# Tuning a nanobody against a peptidylprolyl isomerase

The target is a peptidylprolyl isomerase: MRFFTLFSVALTSLLSTSALAAEEVKPNGLKIEVTHEVKCNRPTKNGDNIEMHYSGYLLDGTKFDASYDRGSPLTFKLGTGRVIKGWDQGLQDMCIGEKRKLTIPPSLAYGQRAVGPIPAGSTLVFDTELVAISGVPKEDL

The starting nanobody is: QVQLQESGGGLVQAGGSLRLSCAASGNIETLHATGWYRQAPGKEREFVAAIFSPSKISYADSVKGRFTISRDNAKNTVYLQMNSLKPEDTAVYYCASIITLYWGQGTQVTVSS

With each chain numbered sequentially, the target site has a hydrophobic patch (Y54, L74, W87, F126), a charged stretch (D65, D69, R70), and loops around R82 and P117. The binder's CDR3 covers the patch and the R82 loop, CDR1 lies against target R70, and CDR2 meets target F64, D65 and P117.

All structures and binding effects here are computed, not measured. Each candidate is built from, and compared with, the best design so far, the incumbent.

## 1. K56R, I99M

K56R with I99M is predicted to boost binding. In CDR2, lysine only grazes the target, whereas arginine hydrogen-bonds to the target K63 backbone and rests against F64 and P117. In CDR3, the longer, flexible methionine keeps isoleucine's contacts with target Y54, L74 and W87 and also reaches F126. Either could supply the gain, and both carry forward.

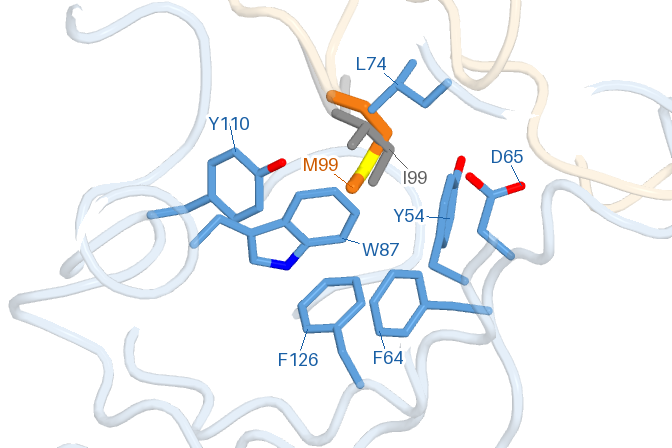
I99M, with the old side chain gray, the new one orange, and target residues including Y54, W87 and F126 blue. The close-ups each come from a single predicted structure, whose polar contacts are dashed; a bond that most other predictions lack is treated as absent in the text.

## 2. E29Q, H32D

The calculation favors E29Q plus H32D, both in CDR1. Residue 29 brushes target T75 either way. Aspartate 32 keeps target L74 but gives up histidine's contacts with S67, R70 and the P73 backbone. Elsewhere, binder S53 gains a hydrogen bond to target D69, while binder N73 loses one to target R70. This trade does not clearly explain the gain, but the candidate becomes the incumbent.

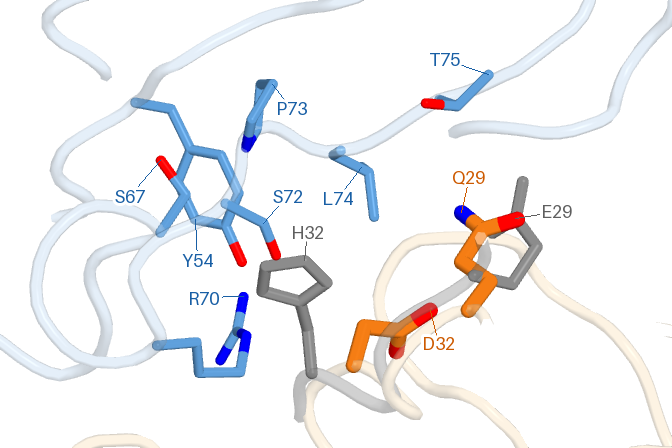
H32D and E29Q with target R70, P73, L74 and T75.

## 3. D32Y, A33T, F52Y, S58F

Together, D32Y, A33T, F52Y and S58F are computed to be unfavorable. Tyrosine 32 trades target L74 for R70, threonine 33 remains peripheral, and phenylalanine 58 adds target P117. Tyrosine 52 loses target F64 and V115, and binder S53 loses its hydrogen bonds to target D65 and A66. The added bulk may unseat CDR2.

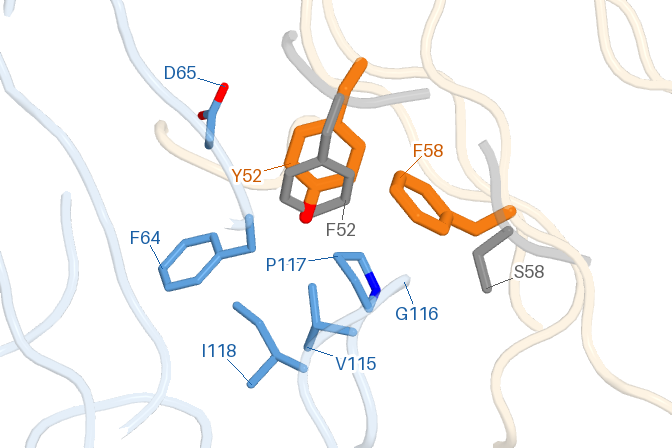
F52Y and S58F with target F64, D65, G116 and P117.

## 4. P54L, S55D, T100L, L101N

The set P54L, S55D, T100L and L101N is strongly disfavored by the calculation. Leucines 54 and 100 keep the existing contacts with target D69 and L74, respectively, and residue 55 has no steady partner. Asparagine 101 only skims target G81 and R82, where leucine lay against R82 and V83. Binder I98 and M99 also lose target Y110 and L74, suggesting a looser CDR3.

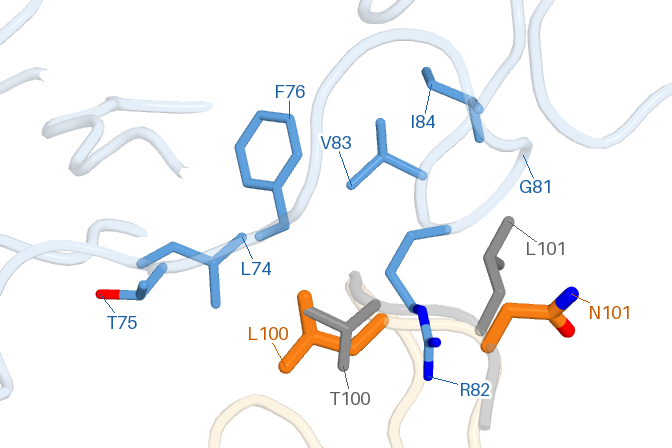
T100L and L101N with target L74, G81, R82 and V83.

## 5. A33I, F52L

A33I with F52L is predicted to diminish binding sharply. Isoleucine 33 gains packing against target F64 and D65, while the smaller leucine 52 loses D65 and V115. Binder S53 again loses its hydrogen bonds to target D65 and A66. As in candidate 3, a branched residue 33 accompanies a change at 52, so either could be responsible.

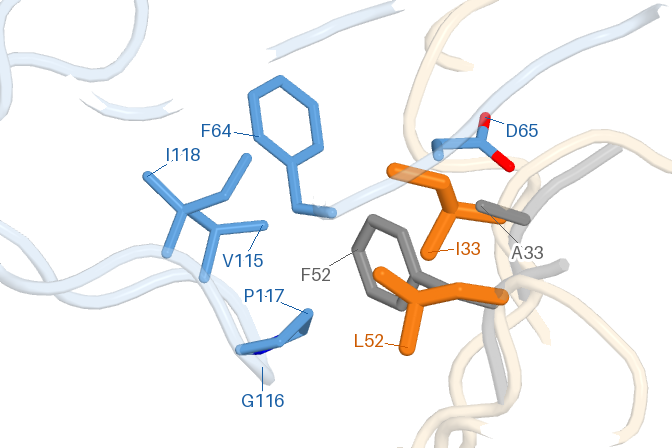
F52L and A33I with target F64, D65, V115 and P117.

## 6. I28T, P54G, R56K, T100L

Combining I28T, P54G, R56K and T100L is computed to be highly unfavorable. Lysine 56 retains the hydrogen bond to the target K63 backbone but loses arginine's packing with K63 and F64 and its salt bridge to D69. Glycine 54 also loosens contact with target D69. Residue 28 has no steady contact, and leucine 100 stays on target L74. Arginine's broad, flat guanidinium group may be hard to replace here.

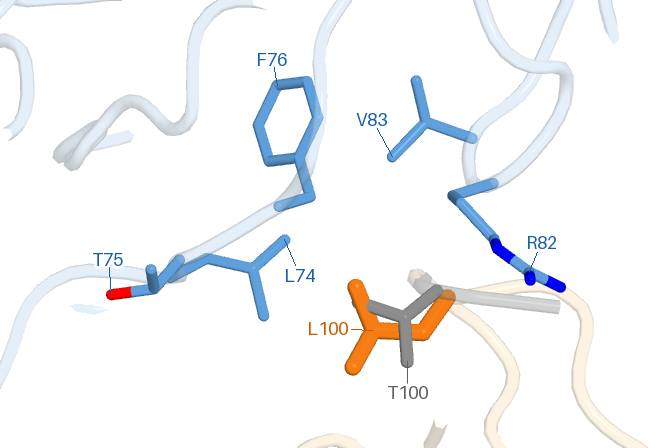
T100L with target L74, F76 and R82.

## 7. T30Y, S53L

The calculation disfavors T30Y with S53L. Tyrosine 30 adds a hydrogen bond to target R70. Leucine 53 also lies against R70, but gives up serine's hydrogen bonds to target D65, D69 and the A66 backbone. A greasy side chain probably suits this acidic spot less well than a small hydroxyl.

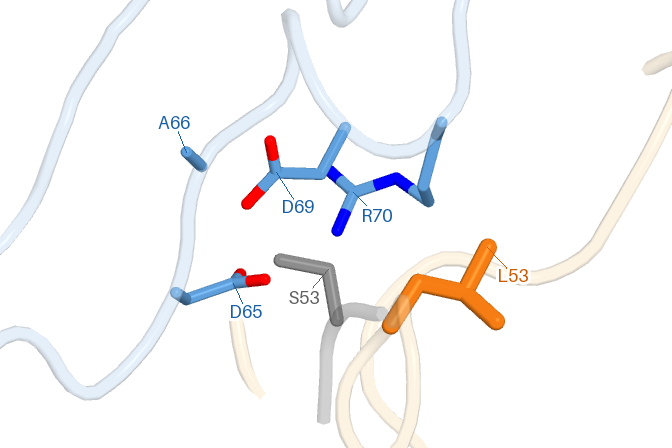
S53L with target D65, A66, D69 and R70.

## 8. D32P, S53K, L101D, Y102W

D32P, S53K, L101D and Y102W together are predicted to diminish binding greatly. In the incumbent, these positions engage target L74, the D65 region, R82 and V83. The candidate, altered in every CDR, cannot be placed reliably on the target, so there are no new contacts to explain the loss.

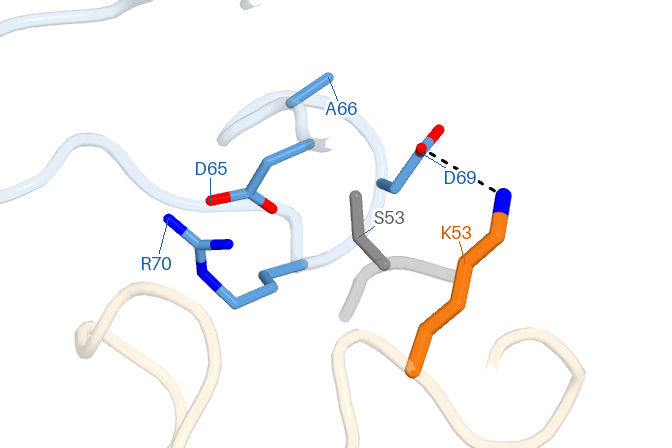
S53K with target D65, A66, D69 and R70.

## 9. F52M, T100L, L101N

The combination of F52M, T100L and L101N is computed to be unfavorable. Methionine 52 holds target D65 and P117 but loses F64 and V115. Leucine 100 stays on target L74, while asparagine 101 again exchanges packing with R82 and V83 for glancing contact. Thinner packing in both CDR2 and CDR3 is a plausible cause.

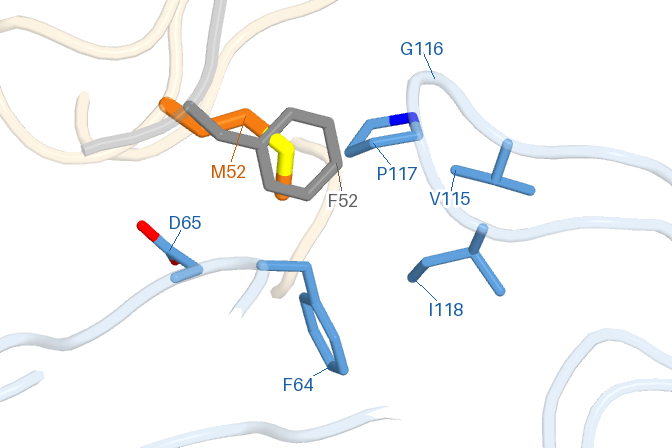
F52M with target F64, D65, V115 and P117.

## 10. D32E, S53Q, T100I

D32E, S53Q and T100I are, as a group, strongly disfavored by the calculation. Binder D32 and T100 both touch target L74 in the incumbent, and S53 bonds to target D65. Each replacement is larger, so crowding is possible, but no trustworthy pose emerges to check that idea.

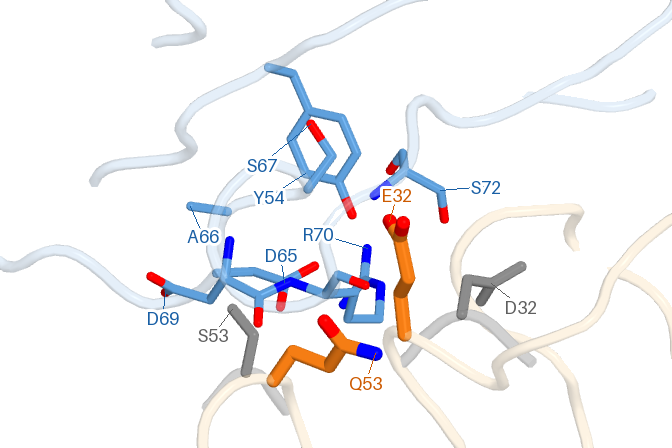
S53Q and D32E laid onto the earlier design's pose, with target D65, D69 and R70.

## 11. S58D, Y102W

S58D plus Y102W is predicted to diminish binding. Both positions keep their target partners, G116 for residue 58 and R82 for residue 102. Binder S53, however, loses hydrogen bonds to target A66 and D69, so the cost may be indirect.

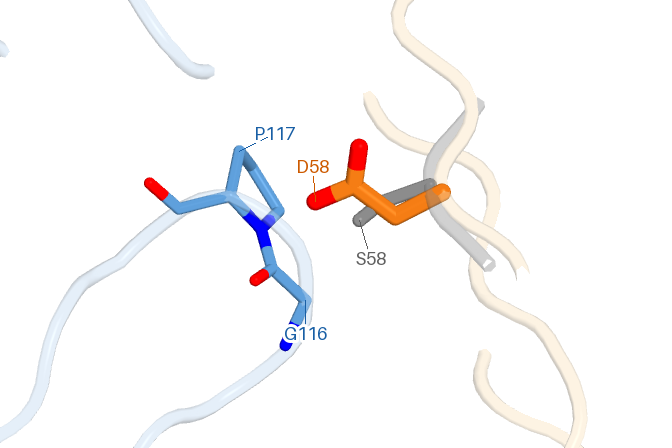
S58D with target G116 and P117.

## 12. I28T, F52M, P54G

I28T, F52M and P54G together are computed to be favorable. Methionine 52 loses target V115 but this time keeps F64 along with D65 and P117. Glycine 54 only grazes target D65 and D69, and residue 28 still lacks a steady partner. Binder S53 exchanges target A66 and D69 for R70, and the binder T100 backbone gains a hydrogen bond to target R82.

Each mutation has already appeared in a losing candidate, so context matters: perhaps glycine's flexibility lets CDR2 settle around methionine. All three carry forward.

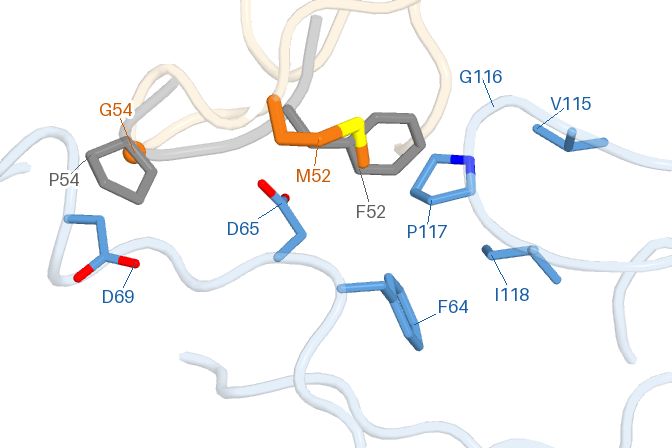
F52M and P54G with target F64, D65, D69 and P117.

## 13. S53R, L101T

The calculation heavily disfavors S53R with L101T. The pair removes the hydroxyl that bonds to target D65 and the leucine covering target R82 and V83. Arginine could be too large, or repelled by target R70, but that is conjecture because the binding pose is uncertain.

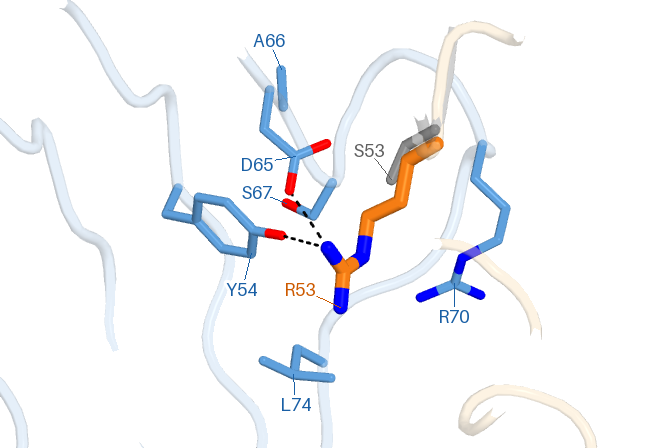
S53R with target D65, S67 and R70.

## 14. A50V, S58A

A50V with S58A is computed to be unfavorable. Valine 50 makes fuller contact with target G116, while alanine 58 loses serine's light touch on G116 and P117. These small CDR2 changes offer no clear explanation.

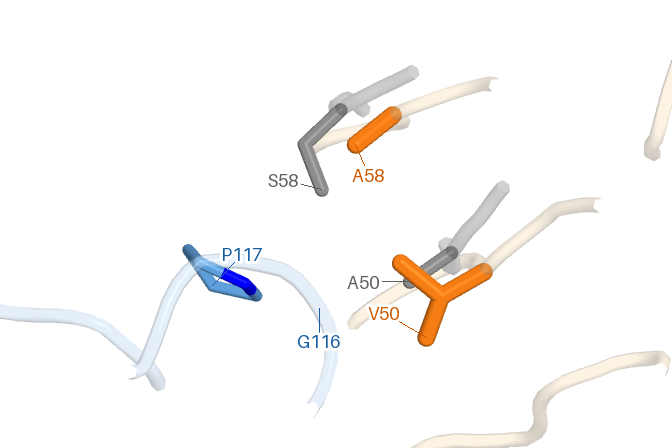
A50V and S58A with target G116 and P117.

## 15. T30A, S55D, T100L, L101N

The set T30A, S55D, T100L and L101N is predicted to boost binding. Asparagine 101 gives up target V83 but now hydrogen-bonds to the G81 backbone and, through its own backbone, to R82. Leucine 100 loses threonine's backbone bond to target R82 but nestles against both L74 and R82. Residues 30 and 55 make no steady contact. Binder Q29 picks up target P73 and L74 as binder D32 and M99 leave L74, and D32 now meets target R70.

The same CDR3 pair lacks these loop hydrogen bonds in candidates 4 and 9. Such bonds need precise geometry, which the other mutations may now allow. This candidate becomes the incumbent.

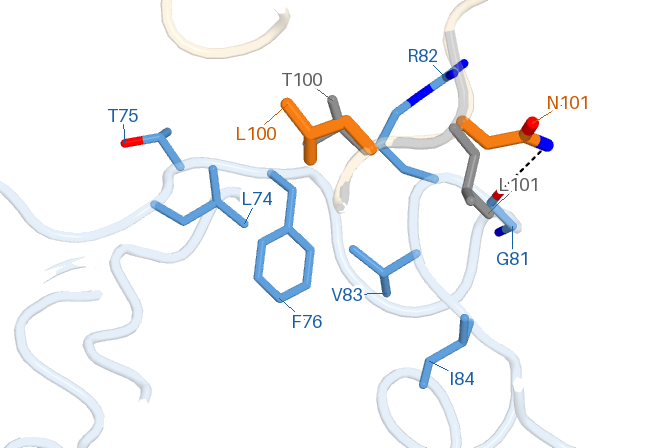
T100L and L101N with target L74, G81, R82 and V83.

## 16. D32Y, M52F

D32Y with M52F is computed to be very unfavorable. Tyrosine 32 stays against target R70 and adds a hydrogen bond to S72, but forfeits aspartate's salt bridge with R70. Binder Q29 also loses its bond to target P73. Phenylalanine 52 touches the same residues as methionine, making the lost charge pair the likelier, though unproven, cause.

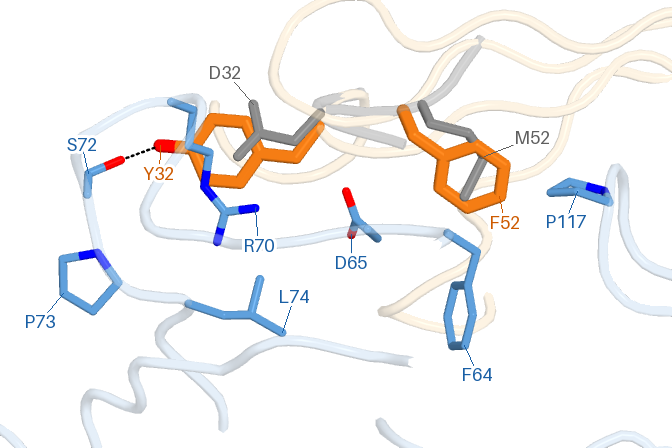
M52F and D32Y with target F64, R70, S72 and P117.

## 17. Q29K, L100E

Q29K plus L100E is disfavored by the calculation. Lysine 29 bonds to target S72, abandoning glutamine's contacts with P73, L74 and T75. Glutamate 100 still touches target L74 and R82 but forms no salt bridge, and binder N101 loses its packing against R82. An unpaired charge beside hydrophobic L74 may be costly. The incumbent stays.

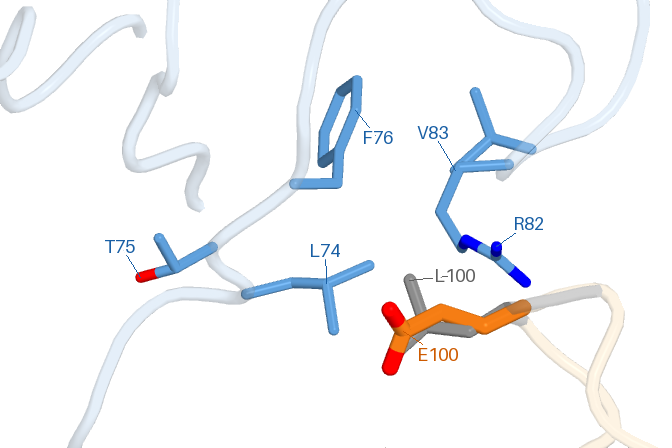
L100E with target L74, F76 and R82.

## What this target wants

The best design is candidate 15, strongly favored by the calculation over the start: QVQLQESGGGLVQAGGSLRLSCAASGNTQALDATGWYRQAPGKEREFVAAIMSGDRISYADSVKGRFTISRDNAKNTVYLQMNSLKPEDTAVYYCASIMLNYWGQGTQVTVSS

It carries I28T, E29Q, T30A, H32D, F52M, P54G, S55D, K56R, I99M, T100L and L101N, and its interface is modelled with confidence.

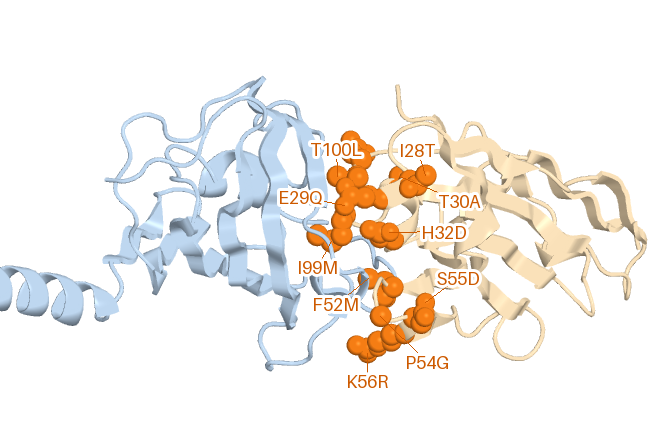
The final complex, with the target pale blue, the binder pale orange, and side chains that differ from the start as orange spheres.

Because the mutations come in groups, preferences at single positions are inferences. In CDR3, the predictions favor a long hydrophobic methionine at 99 against target Y54, W87 and F126, with leucine at 100 spanning target L74 and R82. Binder I98 holds target Y110 and V115, and binder Y102 holds target R82. Position 101 can pack as leucine or bond to the target loop as asparagine, the latter being favored only where those bonds form.

In CDR2, the predictions favor a small serine at 53 bonding to target D65, arginine at 56 reaching the target K63 backbone, and serine at 58 beside target G116. Position 52 suits a hydrophobic side chain covering target F64 and P117, here methionine paired with glycine 54. In CDR1, they favor glutamine 29 along the target backbone and aspartate 32 opposite target R70.

Above all, the predictions argue against enlarging binder residue 53: every candidate that does so loses, and most lack a reliable pose. Also disfavored, in the combinations tried, are branched residues at 33, replacements for D32 or S58, and acidic residues at 100 or 101.